Engineer: How does a small helical protein grip a surface that mixes a cysteine- and serine-rich loop with a helix bearing both greasy and acidic side chains? The target is a 2Fe-2S ferredoxin-type domain-containing protein from Archangiaceae.

Target sequence: MSSERSGEQVELQVGDEVLKVRSGERLIDICEHHLTCLTFSCRSASCGTCAIVVEQGMENLSPMDGLEAIVVEEVSEGRPNVRLACQVRVLGSACVRPLS

Starting 91-residue minibinder: SSAPITKKQARIEFRVIVKYAKQQGKFEEALGEVLTKIADRLGAEEAKKIPPEKYETEGMKIVNAILDNGPDEVAQEISDAVDDTIAEVLS

In silico complex, binder last:
């Protein structure tokens, strides 16, 4: 049984910075409370500015929905393991960095 | 951190709402609304005259023309039109 339960402290690496966050937190909320290298621009997850590459822990991130999948296809240029940070909840330990 | 919308990102947003509106089965409603909002925000009256069967092709041409020829701030206006339409029609 995974120790990654809601509210449990987990480690999230964003670029070179390692953060201790609670399981279930939205990545966008984490970035409001911690200065990180991630950038957000639009209100509806439609522009791709917040695109990230997931280097480790893809299975520990909330699942992707249909709008996110469309935007990822538009901005990823065929790169695997791309998510939109504004759509991600961190459920367990992971490592991400800005796509661009 | 927060950054202003670029013209590249506004183009992406329009392509996204085209695909998302199709996925949601609300293409004519959402595209009609976003093109009306773009026309109203930017004075692009021709966008209101696009027939539904040409929303994707002629809509993209108008969006590209606005972005190619306008100042940087038109990108935010297009982004706002897309975001508002997603919230009002596709949420």

Analyst: Every structure and outcome here is computed, with none measured at the bench. The binder's N-terminal loop pairs with the backbone of target Leu38 and Phe40. Its helix 1 spans target Ser46, Cys47 and the helix carrying Leu67 to Val75, while its helix 5 meets target Arg43 and Ser44.

Engineer: Going by the predictions, would I regret ordering Ser1Gly?

Analyst: Not really; predicted binding is unchanged. Either residue at the binder's tip hydrogen-bonds to target Leu38 and Phe40 backbone to backbone, which needs no side chain. The starting design remains the running best.

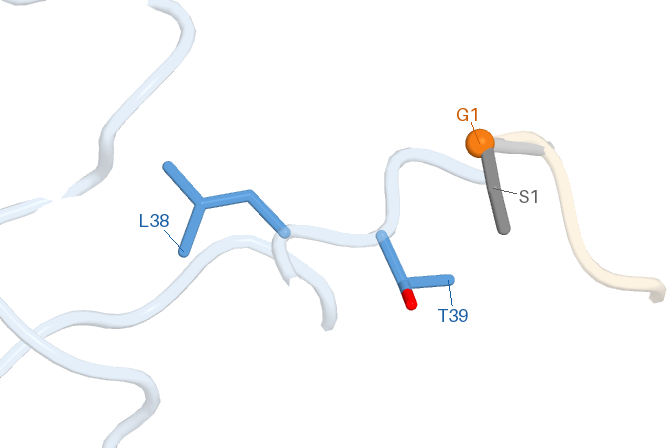
Ser1Gly beside target Leu38 and Thr39, with the old side chain gray, the new one orange and target residues blue. These views use one predicted model apiece and draw its polar contacts as dashes; a bond that most other predictions lack is treated as absent in the text.

Engineer: Does Glu13Asp lose predicted affinity?

Analyst: Yes, it is modelled as weaker. Glu13, in helix 1, hydrogen-bonds to target Ser46 and rests against Ser46 and Cys47. Aspartate, one carbon shorter, only grazes them, and binder Ala3 and Ile5 also lose contacts. It probably keeps the charge without the close fit.

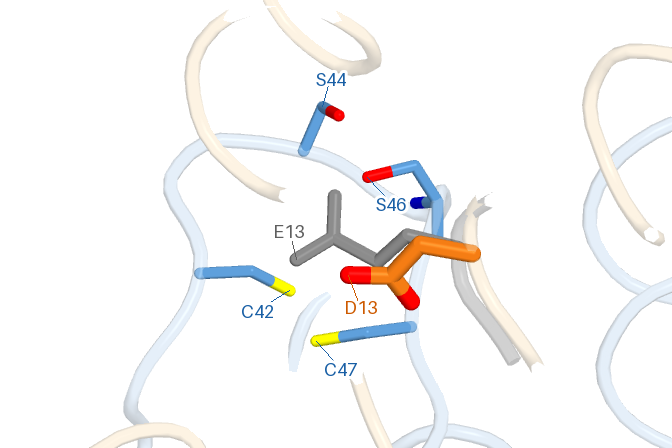
Glu13Asp with target Cys42, Ser44, Ser46 and Cys47.

Engineer: Imagine the running best with Ser2Tyr and Gln9Asn. How would its computed affinity compare?

Analyst: It comes out higher. Loop residue Ser2 hardly reaches target Phe40, whereas tyrosine lies against it and hydrogen-bonds to target Glu32. In helix 1, position 9 trades a hydrogen bond to target Thr49 for one to the Cys47 backbone. Either mutation could be responsible, and both enter the running best.

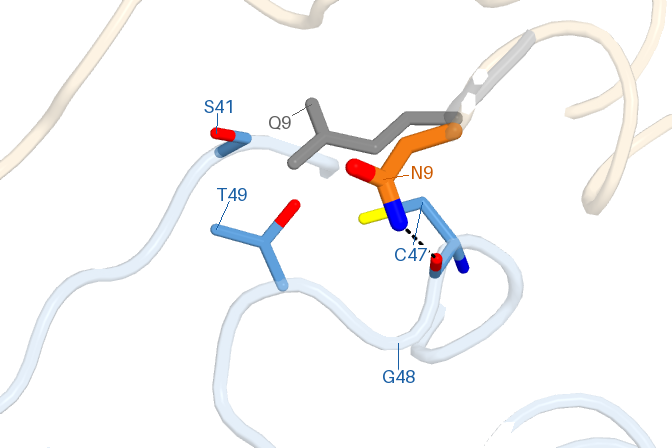
Gln9Asn with target Ser41, Cys47, Gly48 and Thr49.

Engineer: On this new background, is Ser1Gly an order the predictions would make me regret?

Analyst: Not really; expected binding stays level. The backbone bonds to target Leu38 and Phe40 persist, so the serine hydroxyl again looks dispensable. The running best keeps Ser1.

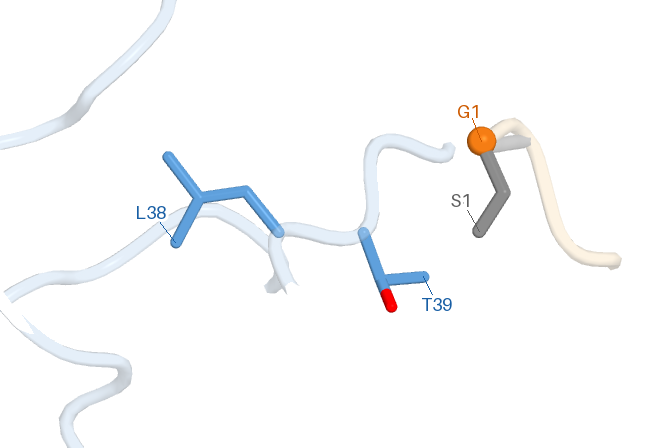
Ser1Gly with target Leu38 and Thr39.

Engineer: Does the Ile12His variant lose affinity in the model?

Analyst: Yes, predicted affinity falls. Ile12, in helix 1, leans on target Val75. Histidine keeps that contact and adds packing and a hydrogen bond with target Glu74. The new bond may not repay the cost of taking a polar ring out of water.

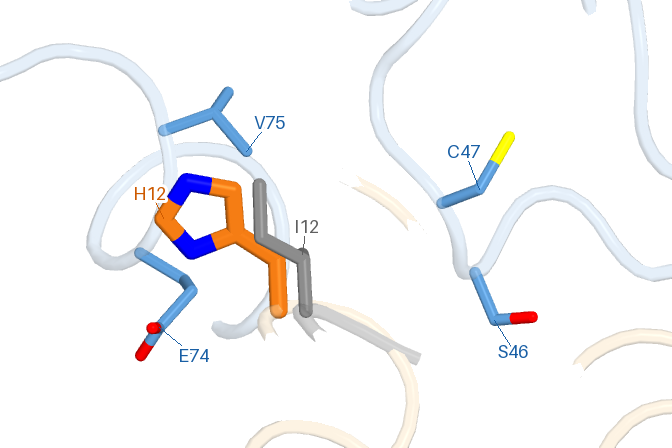
Ile12His with target Ser46, Cys47, Glu74 and Val75.

Engineer: Suppose only Glu13Thr and Tyr20Trp distinguish a variant from the running best. Where is its predicted affinity?

Analyst: Roughly unchanged. Threonine still touches target Ser46 and Cys47 but lacks the hydrogen bond. Further along helix 1, tryptophan retains tyrosine's contacts with target Leu67 and Ile70 and adds Gly66. The effects could be small or could cancel, and neither mutation is kept.

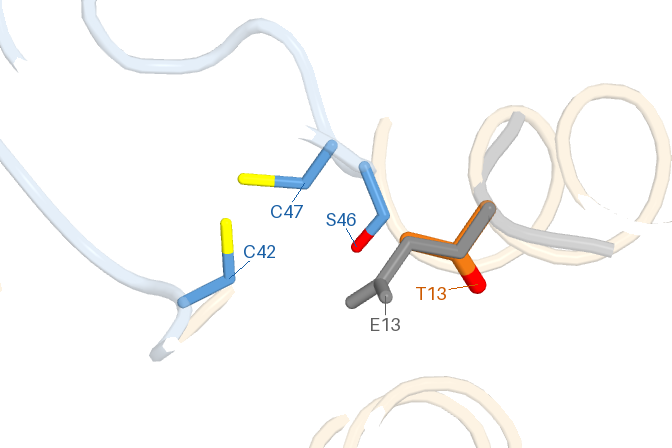
Glu13Thr with target Cys42, Ser46 and Cys47.

Engineer: Would I regret ordering Glu13Gln, as far as modelled binding goes?

Analyst: No, predicted binding improves. Glutamine preserves glutamate's reach, its hydrogen bond to target Ser46 and its packing on Ser46 and Cys47. Binder Ile5 also regains target Ser41 and Cys42. A neutral amide is plausibly easier to bury here than a carboxylate. Gln13 joins the running best.

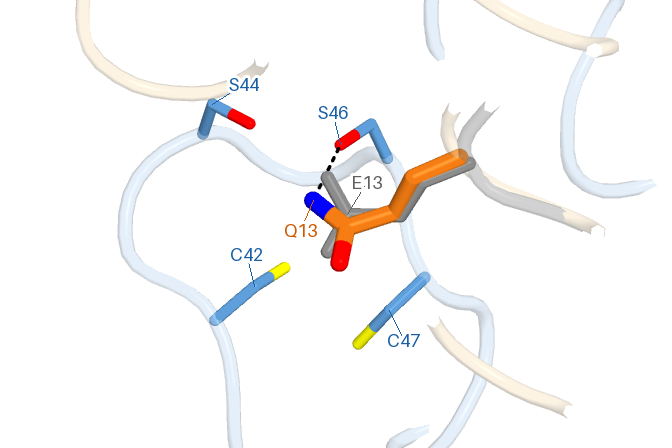
Glu13Gln with target Cys42, Ser44, Ser46 and Cys47.

Engineer: Does pairing Ser1Phe with Tyr20Lys cost predicted affinity?

Analyst: Yes, the computed affinity drops. Phenylalanine gains packing against target Cys31, Glu32 and Phe40 but gives up the backbone bond to Leu38. Lysine hydrogen-bonds to the target's Ala45 backbone and keeps Leu67, yet loses Ile70. Weaker backbone pairing or poorer hydrophobic cover could each explain it.

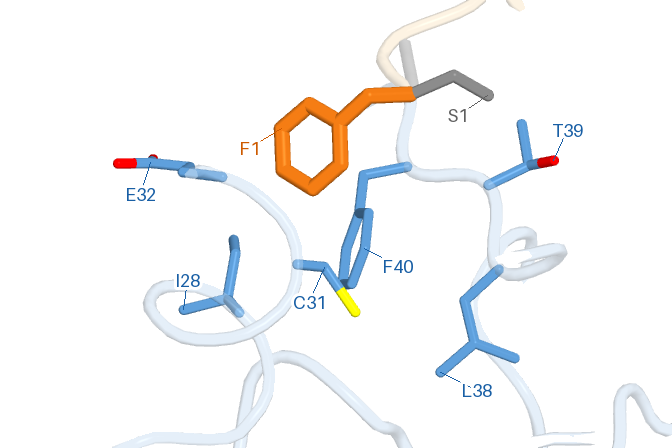
Ser1Phe with target Ile28, Cys31, Glu32, Leu38, Thr39 and Phe40.

Engineer: Picture the running best with just Tyr20Phe. How does it compare in the model?

Analyst: Predicted affinity is comparable. Both rings cover target Leu67 and Ile70, suggesting that this greasy patch has little use for the hydroxyl. Tyr20 stays.

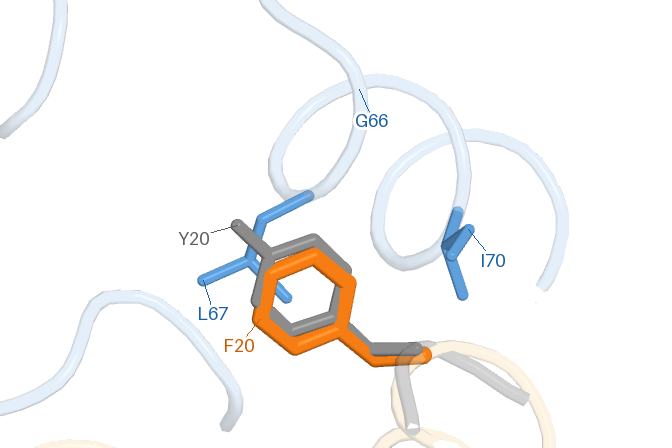
Tyr20Phe with target Gly66, Leu67 and Ile70.

Engineer: Do the predictions give me reason to regret ordering Ile12Leu?

Analyst: Not really; modelled binding holds steady. In the running best, Ile12 touches target Cys47 and Val75, while leucine touches Cys47 and Glu74. An aliphatic side chain of this size seems to suffice despite different branching. Ile12 is retained.

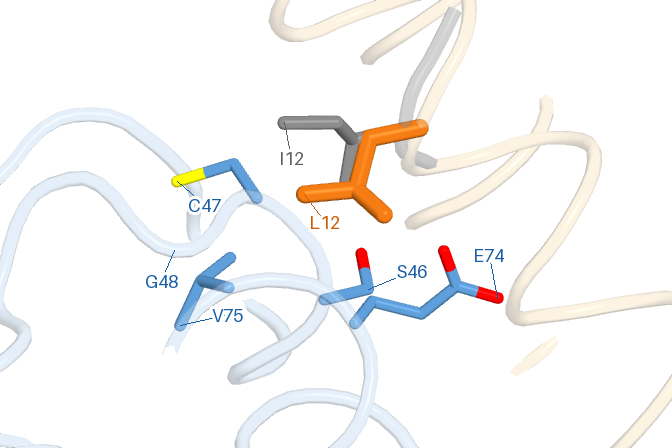
Ile12Leu with target Ser46, Cys47, Gly48, Glu74 and Val75.

Engineer: Is Ser79Ile expected to lose affinity?

Analyst: Yes, the predicted loss is large. Ser79, in helix 5, only brushes target Cys42, and isoleucine makes no lasting target contact. Meanwhile binder Gln13 loses target Cys47, binder Val16 loses target Ser46, and binder Asp83 loses its bond to the target's Arg43 backbone. The added bulk may disturb how both helices sit against the loop.

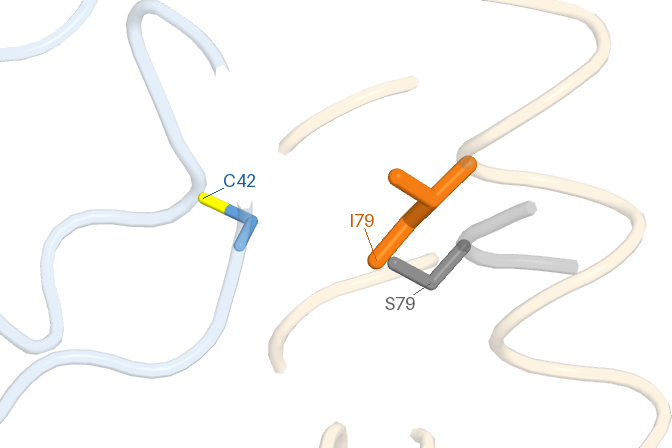
Ser79Ile with target Cys42.

Engineer: Take a version differing only by Tyr2Leu and Ile12Gln. How would its modelled affinity compare?

Analyst: It is predicted to be lower. Position 2 moves from target Phe40 to Ser41 and Cys42, and position 12 leaves target Cys47 and Val75 for Glu74. A new salt bridge between binder Lys8 and target Glu77 does not rescue it. The result echoes histidine at position 12, though this trial cannot separate the two mutations.

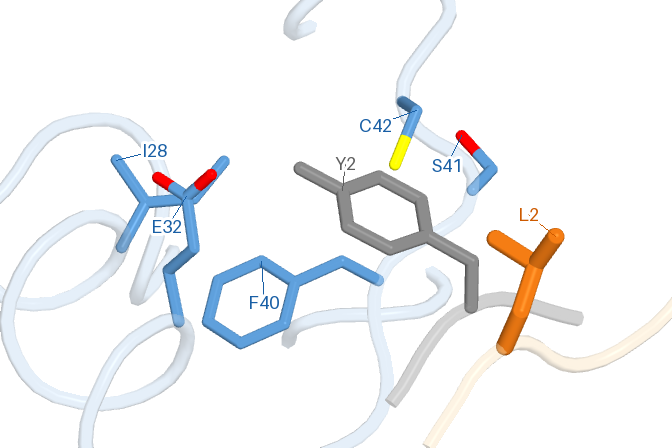
Tyr2Leu with target Ile28, Glu32, Phe40, Ser41 and Cys42.

Engineer: Judging by computed binding, would I regret ordering Asp83Leu?

Analyst: Probably; predicted binding gets worse. Asp83, in helix 5, forms a salt bridge with target Arg43 and hydrogen-bonds to that residue's backbone and to Ser44. Leucine can do none of this and just skims the loop. Binder Asp80 and Asp84 lose their bridges to Arg43 too, so Asp83 may organize the whole acidic cluster.

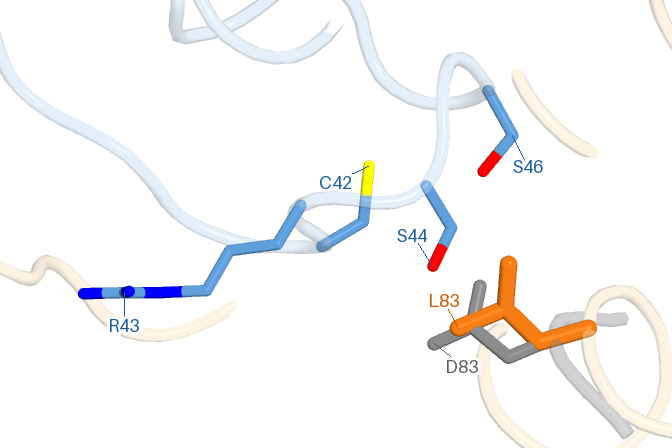
Asp83Leu with target Cys42, Arg43, Ser44 and Ser46.

Engineer: Does the Asp84Glu variant give up any predicted affinity?

Analyst: Yes, it is computed to bind more weakly. Asp84, also in helix 5, pairs with target Arg43, but glutamate finds no stable partner. Binder Asp80 loses its bridge as well, while Arg43 now meets binder Tyr2. The charge is the same, so its placement seems to matter.

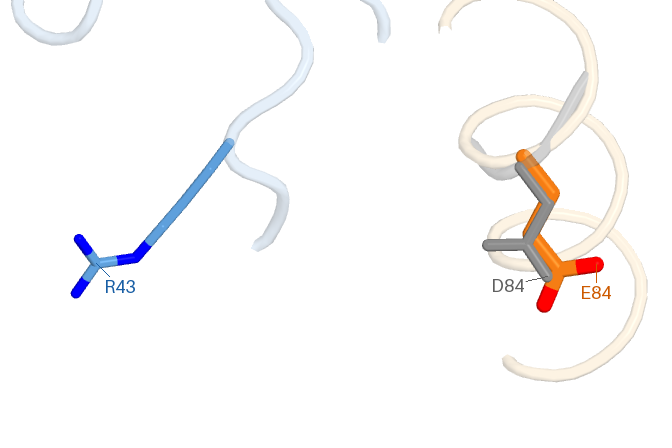
Asp84Glu with target Arg43.

Engineer: Imagine Ile5Phe as the sole difference from the running best. What happens to expected affinity?

Analyst: Predicted affinity is far lower. Ile5, in the N-terminal loop, nestles against target Ser41, Cys42 and Cys47. Phenylalanine keeps only the cysteines, binder Val16 loses target Ser46, and binder Asp83 loses its packing and backbone bond with target Arg43. The ring may be too large, wedging neighbouring contacts apart.

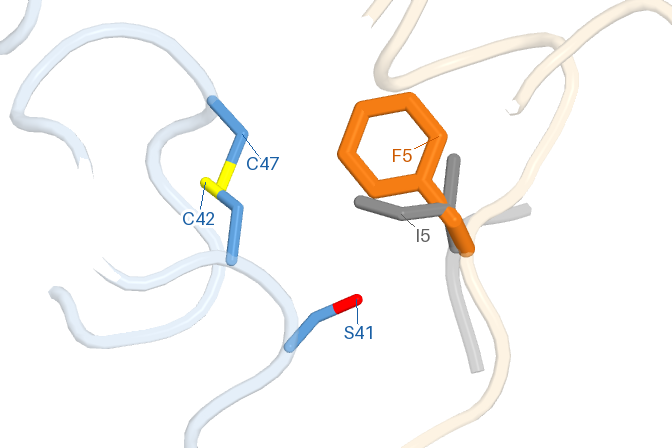
Ile5Phe with target Ser41, Cys42 and Cys47.

Engineer: Would the model have me regret ordering Lys19Thr with Asp83Phe?

Analyst: Very likely; predicted binding is much worse. In helix 1, threonine keeps lysine's contact with target Ile70 but not its salt bridge to Glu74. Phenylalanine merely rests on target Ser44, without aspartate's polar bonds, and binder Asp84 loses target Arg43. Charge pairs vanish on both helices, so neither mutation can take all the blame.

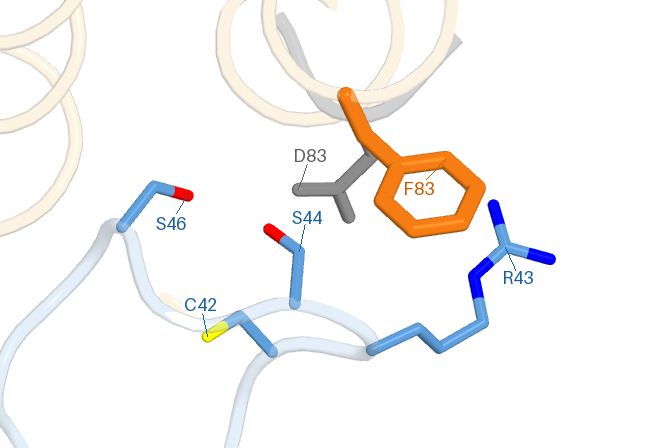
Asp83Phe with target Cys42, Arg43, Ser44 and Ser46.

Engineer: Does Val34Leu lose affinity in the predictions?

Analyst: No, modelled affinity is preserved. Position 34 lies in helix 2, and neither residue has a sustained contact with the target, which probably explains the indifference. Val34 remains.

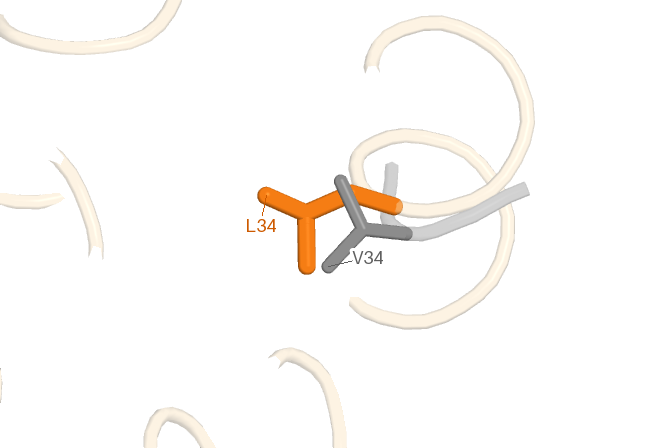
Val34Leu, with no target residue close enough to be drawn.

Engineer: And if a variant differs from the running best only by Tyr2Arg, how does its computed affinity compare?

Analyst: It is predicted to be about the same. Tyr2 lies against target Phe40, its earlier bond to Glu32 no longer evident, whereas arginine hydrogen-bonds to the target's Ser41 backbone. One contact may substitute for the other, so the ring does not appear essential. Tyr2 stays.

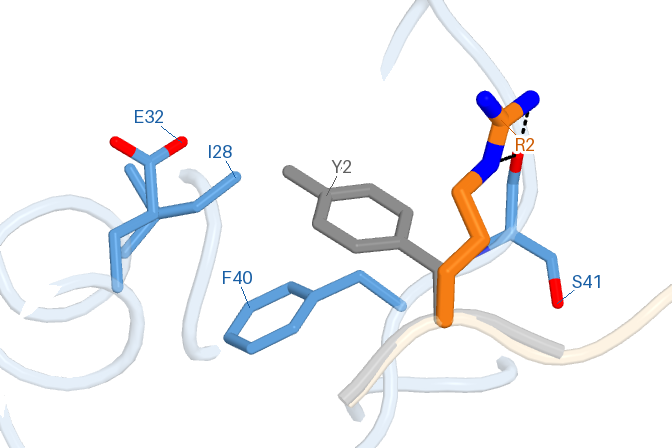
Tyr2Arg with target Ile28, Glu32, Phe40 and Ser41.

Engineer: Which design comes out best overall?

Analyst: The one carrying Ser2Tyr, Gln9Asn and Glu13Gln. It is predicted to bind better than the start, with a confidently modelled interface.

Final sequence: SYAPITKKNARIQFRVIVKYAKQQGKFEEALGEVLTKIADRLGAEEAKKIPPEKYETEGMKIVNAILDNGPDEVAQEISDAVDDTIAEVLS

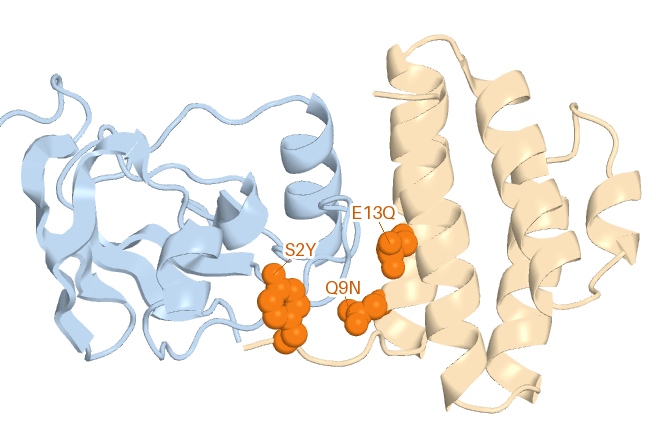
The whole final complex, with the target pale blue, the binder pale orange and side chains that differ from the start as orange spheres.

Engineer: So what does this target want from a binder?

Analyst: The predictions favor an N-terminal backbone paired with target Leu38 and Phe40, and a compact hydrophobic residue at binder position 5 against the target's cysteines. Position 2 accepts tyrosine or arginine.

Along helix 1, they favor neutral glutamine at 13 for target Ser46, isoleucine or leucine at 12, and an aromatic ring at 20 over target Leu67 and Ile70. Asn9 bonds to target Thr49, Val16 adds packing, and Arg15 and Lys19 pair with target Glu74, though none of these is tested alone. On helix 5, they favor the aspartates at 80, 83 and 84 around target Arg43, with a small serine at 79.

They disfavor extra bulk at 5 or 79, polar residues at 12, aspartate at 13, hydrophobic replacements at 83 and a longer acid at 84. Near this target's loop, size and placement appear to matter as much as chemical type.